Changing a minibinder against a terminase small subunit

The target is the terminase small subunit from Rubrivirga marina.

Target sequence: MGSKRRRRLAGDRLETTARGEAEPRPFDLASPPRHLPLDEDAERLWRTHAPAAAERGDLDSATMMSFCLLCTQWSSVRSLLRRAHEAGDRGGLLTEQARAMVPDLIEQAEEWSLDGAVRADLASTAP

Starting binder: DEIKEELLEFYKENYPTYSKQLELFFKMINDNKFPKEEAKEVILLMYRLLRKTLRRIEELEKSE

This is the structural model for those sequences.
């Protein structure tokens, strides 16, 4: 039956290459590496954008750390904007801090061709 | 005030996450799981992020 073979093929033991290093294949990075501390929103951003980045050749084992930082910072700005929205009129300080983080986030996102997606996402999240 | 405290809490929640990510990346580099030259730039970016986060915590605590 197919589920047993699928589970074995997706197992951690199959991620080791002939070179003896843990080098994932392009689509093995569609999900974040297991031990990375990502919150749910950062993990969702990873799963959403990693397939295209891997297809382009931008995401691999050498660049995954940078992608982790991008997803984490993107999630953090989203969190600040959500908190600012919930605070209503009192949320100005939180909005200011989110906006202060945006230039660094956009600079990193440009290296992944995701700066447009970040801008669109934050515009729909901001009050 | 309450909003400054919420912002301080935000940075204090993020700092351990960034610190754990950096610790994991050093461990992976030491286990030869990444090319060392390419990893150097990522480590510098993470270090800058940790420094900025710590600086903001200090600023918010001092402005009380």
């Amino acid at each position: 039956m197919g589920s047993k073979r699928r589970r074995r093929l997706a197992g951690d033991r199959l991620e080791t290459t002939a070179r003896g290093e843990a080098e994932p294949r392009p689509f093995d990075l569609a999900s974040p590496p297991r031990h990375l501390p990502l919150d749910e929103d950062a993990e969702r951003l990873w799963r959403t954008h990693a397939p295209a980045a891997a297809e382009r050749g931008d995401l691999d084992s050498a660049t995954m750390m940078s992608f982790c930082l991008l997803c984490t910072q993107w999630s953090s700005v989203r969190s600040l904007l959500r908190r600012a929205h919930e605070a209503g009129d009192r949320g100005g300080l939180l909005t200011e801090q989110a906006r202060a983080m945006v230039p660094d986030l956009i600079e990193q996102a440009e290296e992944w061709s995701l700066d447009g997606a970040v801008r669109a996402d934050l515009a729909s999240t901001a009050p | 005030d309450e909003i400054k405290e919420e912002l301080l809490e935000f940075y204090k929640e993020n700092y351990p996450t960034y610190s754990k990510q950096l610790e994991l990346f050093f461990k992976m580099i030491n286990d030869n799981k990444f090319p060392k030259e390419e990893a150097k730039e990522v480590i510098l970016l993470m270090y800058r992020l940790l420094r900025k986060t710590l600086r903001r915590i200090e600023e918010l605590e001092k402005s009380e």

Every structure and outcome here is a computed prediction, and none rests on a binding measurement.

What does I3T + K20E + K33E do to the binder? I3 rests against the target's R90, L93 and L94, K20 lies on its P37, and K33 has no lasting partner. The variant is predicted to be tolerated, scoring level with the starting design, which remains the baseline. The threonine keeps both leucine contacts and hydrogen-bonds to the R90 backbone, while E20 still meets P37 and E33 stays free. Little is given up, which may explain the tie.

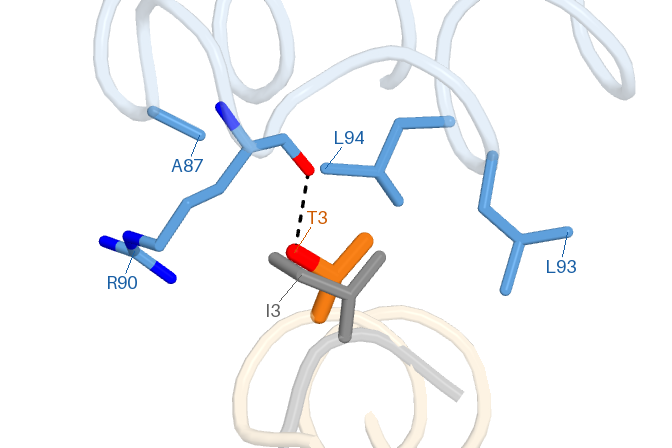
I3T beside the target's R90, L93 and L94, with the old side chain gray, the new one orange and target residues blue. Only one of the repeated predictions is pictured each time, with dashes for its possible hydrogen bonds; a bond that most other predictions lack is treated as absent in the text.

How does F34Y fare? F34, in the binder's loop, sits against the target's S61, M64 and M65. The change is predicted to be advantageous and joins the baseline. Tyrosine touches A62 and M65 and hydrogen-bonds to the backbone of A62 and T63. Its hydroxyl probably adds a polar anchor while the ring preserves nonpolar contact.

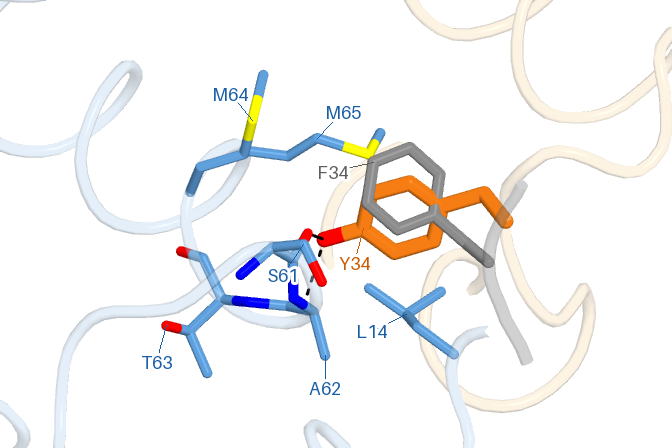
F34Y with the target's S61 through M65.

What about K4I + E6W + F10W, all in the first helix? K4 grazes the target's L93, E6 meets R83, and F10 nestles against S76, L80 and R83. This variant scores far below the baseline and is dropped. No reliable binding arrangement emerges, so there are no new contacts to read. Two tryptophans may crowd the surface around R83, but no single change can be blamed.

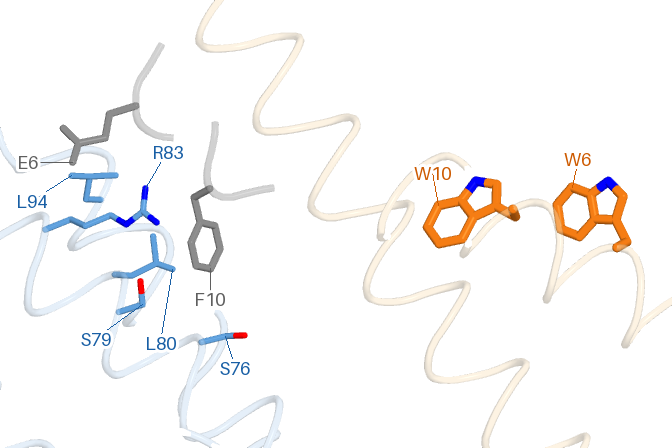
F10W and E6W, laid onto the earlier design's pose, near the target's S76, L80 and R83.

Where does N14Q + T17L + L24F lead? N14 only brushes the target's S76, T17 just reaches P37, and L24 lies against H35 and L36. The combination scores far above the baseline and replaces it. Q14 hydrogen-bonds to S76, L17 covers P37, L38 and T72, and F24 spreads across P33, H35, L36 and P37, although the binder's K52 loses its salt bridge to the target's D104. Larger side chains seem to close gaps along the helix, but their individual shares are unknown.

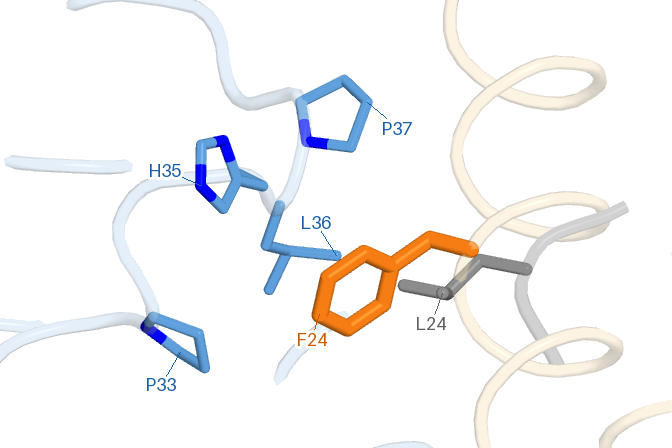
L24F against the target's P33, H35, L36 and P37.

What happens with I3E? The isoleucine contacts the target's R90, L93 and L94. Glutamate is predicted to be tolerated with no gain, so I3 stays. E3 touches G92 and L93 and hydrogen-bonds to the L93 backbone, while the binder's E2 loses a salt bridge to R90. This end of the helix appears able to trade nonpolar contacts for polar ones.

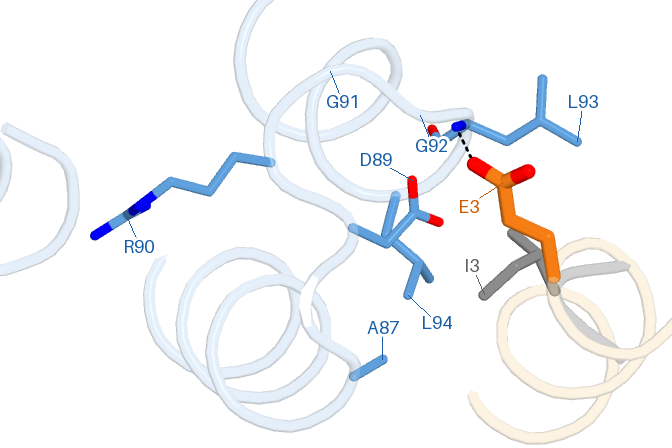
I3E near the target's R90, G92, L93 and L94.

How does E6I compare? E6 forms a salt bridge with the target's R83 and touches L94. Isoleucine scores above the baseline and is kept. It leans on both R83 and L94, and the binder's L7 gains contact with L93. Arginine has a long hydrocarbon stem, so nonpolar contact with that stem and the nearby leucine may be worth more than an exposed charge pair.

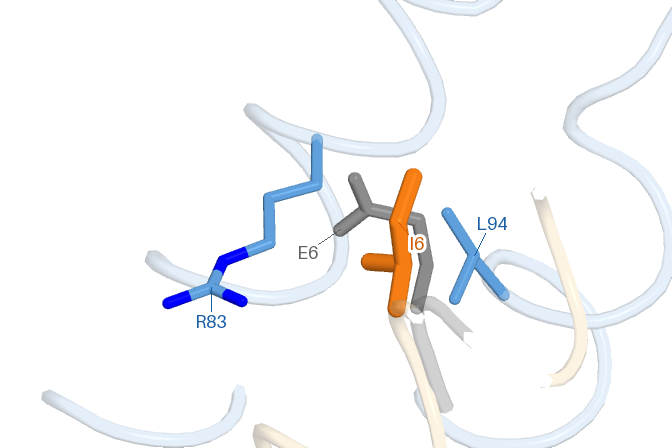
E6I with the target's R83 and L94.

What comes of K4A + F10L + K20Y + Q21I? K4 skims the target's L93, F10 meets S76 and L80, and K20 touches P37. Q21 sits against P37 and C68, hydrogen-bonding to T72 and the P37 backbone. The set is predicted to be severely damaging and is discarded. The binder has no trustworthy placement on the target. Isoleucine cannot make glutamine's side-chain hydrogen bonds, a plausible cost, though the other changes may contribute.

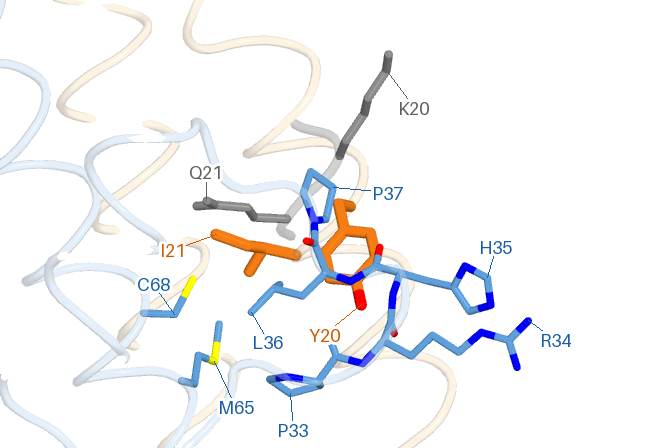
Q21I and K20Y, laid onto the earlier design's pose, near the target's L36, P37 and C68.

What does L45K do in the binder's second helix? L45 rests on the target's L69. The variant scores about even with the baseline and is not adopted. Lysine still touches L69, presumably because its carbon chain can stand in for leucine.

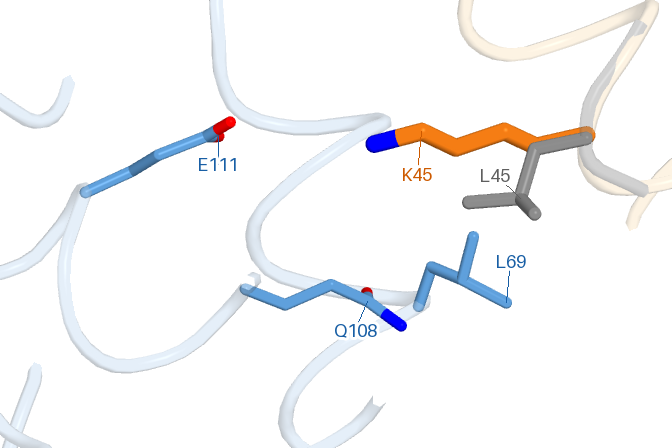
L45K with the target's L69, Q108 and E111.

And L17P? L17 lies against the target's P37 and T72. Proline is predicted to be highly damaging, and leucine stays. The new residue holds no lasting contact, even though the binder's F10, Q14 and L49 pick up contacts elsewhere. Proline lacks the backbone NH that a helix uses for hydrogen bonding, so it may distort this stretch.

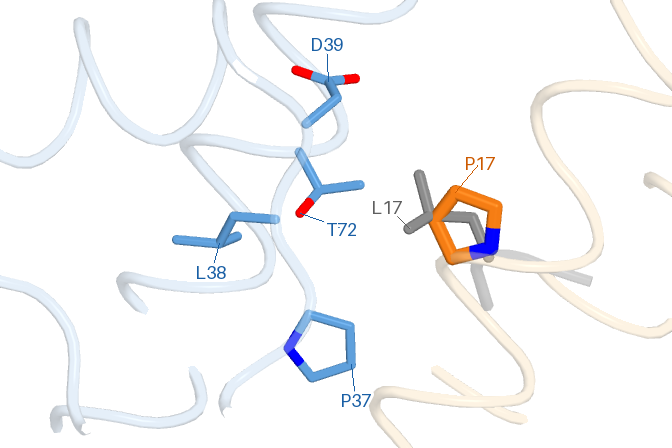
L17P near the target's P37, L38, D39 and T72.

How does F10L + Q21F + A39V + L45V turn out? F10 contacts the target's S76 and L80, and Q21 bonds to T72 and the P37 backbone while touching C68. A39 brushes M65, and L45 meets L69. The variant falls far below the baseline and is set aside, with no dependable model of the complex. F10 and Q21 have again been replaced together, which casts suspicion on both without separating their effects.

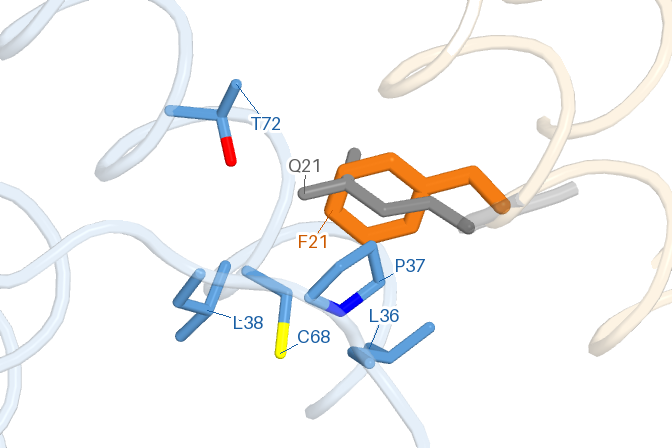
Q21F with the target's L36, P37, L38, C68 and T72.

What does L17A do to a position that touches the target's P37 and T72? It is predicted to be tolerated, leaving the baseline unchanged. Alanine only grazes T72, and the binder's F10 gains contact with the target's M101. Since a small, helix-friendly residue suffices, proline's cost probably came from the backbone. Leucine's bulk also looks unnecessary for keeping the earlier three-change gain.

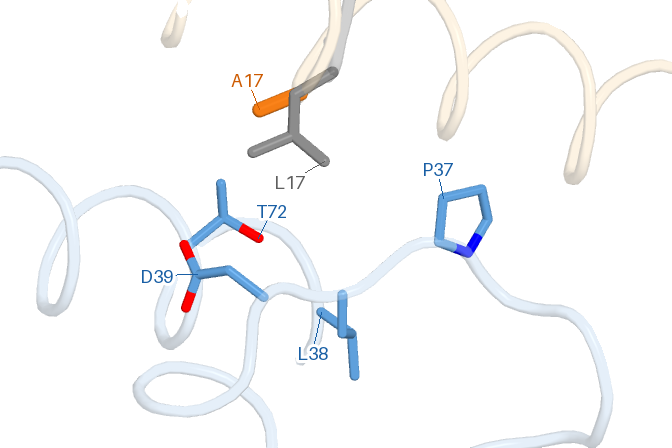
L17A near the target's P37, L38, D39 and T72.

What is the effect of I43M? I43 sits against the target's M65. The score holds roughly steady, and isoleucine is retained. Methionine keeps that contact, while the binder's F10, M46 and L49 gain the target's M101, M65 and Q73, respectively. Either nonpolar side chain seems adequate, and the added contacts bring no evident benefit.

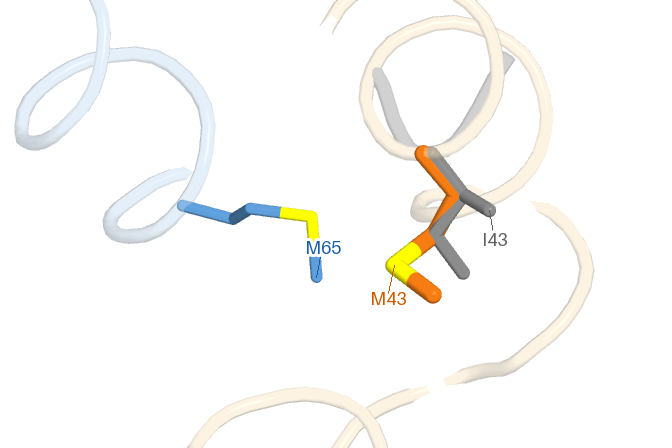
I43M beside the target's M65.

Where does I3A + F24L + Y34H + L49T land? I3 touches the target's R90, L93 and L94, and F24 spans P33 and H35 through P37. Y34 contacts S61, A62, M64 and M65, with hydrogen bonds to the A62 and M65 backbone, and L49 meets L69. The variant scores far below the baseline and goes no further. A3 retains only L93, L24 only H35 and L36, and H34 only A62, backbone bond included. T49 hydrogen-bonds to Q73 instead of touching L69. Shrinking all four side chains probably sacrifices too much nonpolar contact.

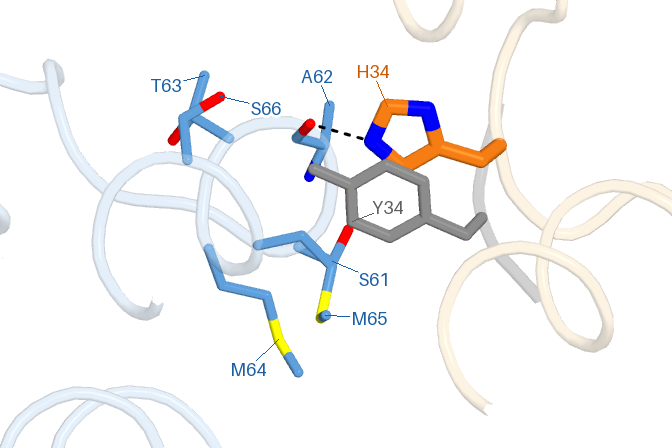
Y34H with the target's S61 through S66.

What follows from Y18R + L45K + K52E + R56Q? Y18 lies on the target's L69 and T72, L45 touches L69, K52 has no regular partner, and R56 just reaches Q97. The combination is predicted to be advantageous and becomes the baseline. R18 hydrogen-bonds to Q73 and S76, and K45 keeps L69 while forming a salt bridge with D104. E52 stays free and Q56 still only brushes Q97. The new polar links may explain the gain, but L45K alone made no difference, and none of the other changes is isolated.

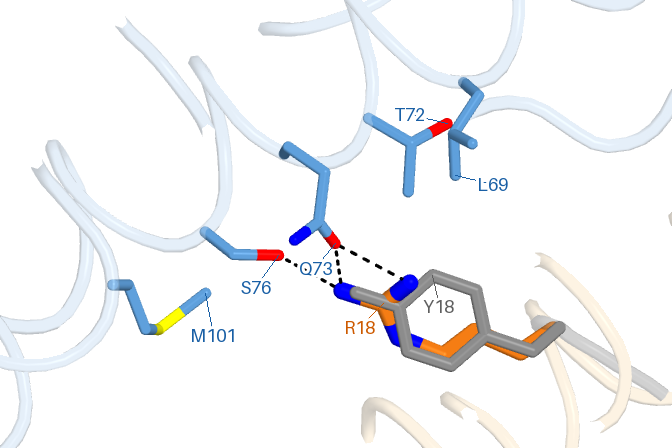
Y18R with the target's L69, T72, Q73 and S76.

What does Q21L do alone? Q21 contacts the target's P37 and C68 and hydrogen-bonds to T72 and the P37 backbone. Leucine is predicted to be strongly damaging and is rejected. It touches L36, P37, C68 and T72 but makes neither hydrogen bond. The binder's L17 also loses P37 and L38, and its R18 loses the bond to Q73. Glutamine's amide likely fixes the helix in position, which fits the poor showing of the variants carrying isoleucine or phenylalanine here.

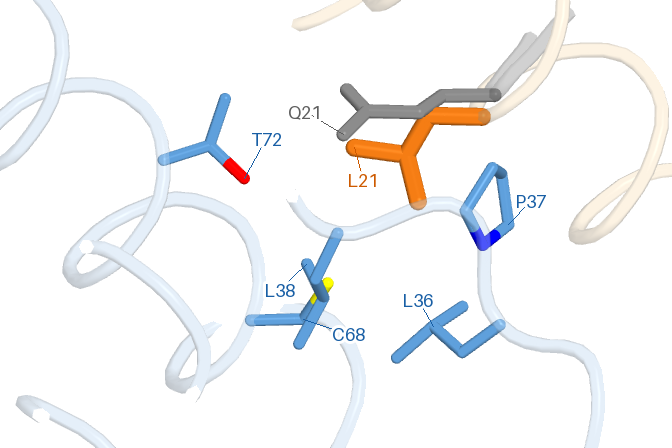
Q21L among the target's L36, P37, C68 and T72.

How does R18S + E38G + V42I + K45Y perform? R18 bonds to the target's Q73 and S76, E38 skims A62, V42 meets M65 and S66, and K45 touches L69 and pairs with D104. The variant scores far below the baseline and is not kept. No credible docked structure results. Lost polar links or a helix loosened by glycine could be responsible, but contacts cannot settle the matter.

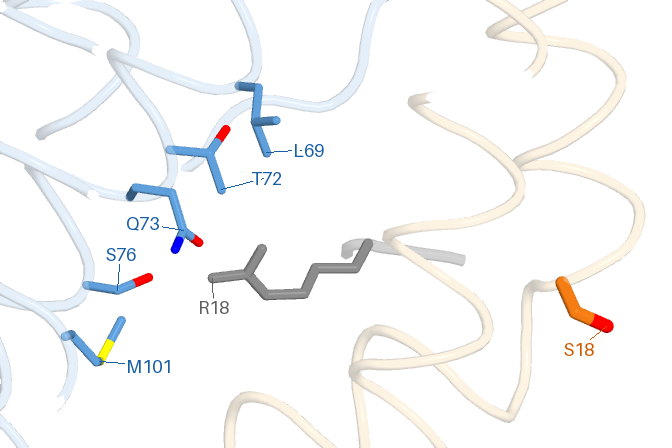
R18S, laid onto the earlier design's pose, near the target's T72, Q73 and S76.

The best design overall carries E6I + N14Q + T17L + Y18R + L24F + F34Y + L45K + K52E + R56Q. It scores far above the start, and its interface is predicted with confidence.

Final binder: DEIKEILLEFYKEQYPLRSKQLEFFFKMINDNKYPKEEAKEVILKMYRLLRETLRQIEELEKSE

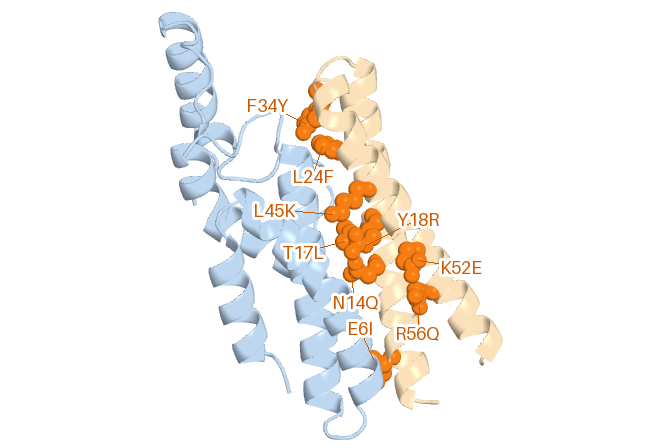
The final complex, with the target pale blue, the binder pale orange and side chains that differ from the start as orange spheres.

The predictions favor a binder with a polar center flanked by nonpolar contacts. The clearest preference is for glutamine at binder position 21, bonding to the target's T72 and P37 backbone. Nearby, the binder's Q14 and R18 supply hydrogen bonds to the target's S76 and Q73, and its K45 pairs with the target's D104, though these were adopted only in groups.

On one flank, the models prefer isoleucine to glutamate at binder position 6, against the target's R83 and L94, with the binder's F10 beside the target's L80. On the other, they favor tyrosine at binder position 34, whose ring and hydroxyl suit the target's A62 to M65 stretch. The binder's F24 and F25 cover the target's L36, and its nonpolar V42, I43 and M46 gather around the target's M65.

Binder positions 3, 17 and 43 allow some variety. The predictions argue against proline at 17, nonpolar replacements for Q21, and shrinking several contact residues at once. They also suggest caution with F10, although it was never changed alone.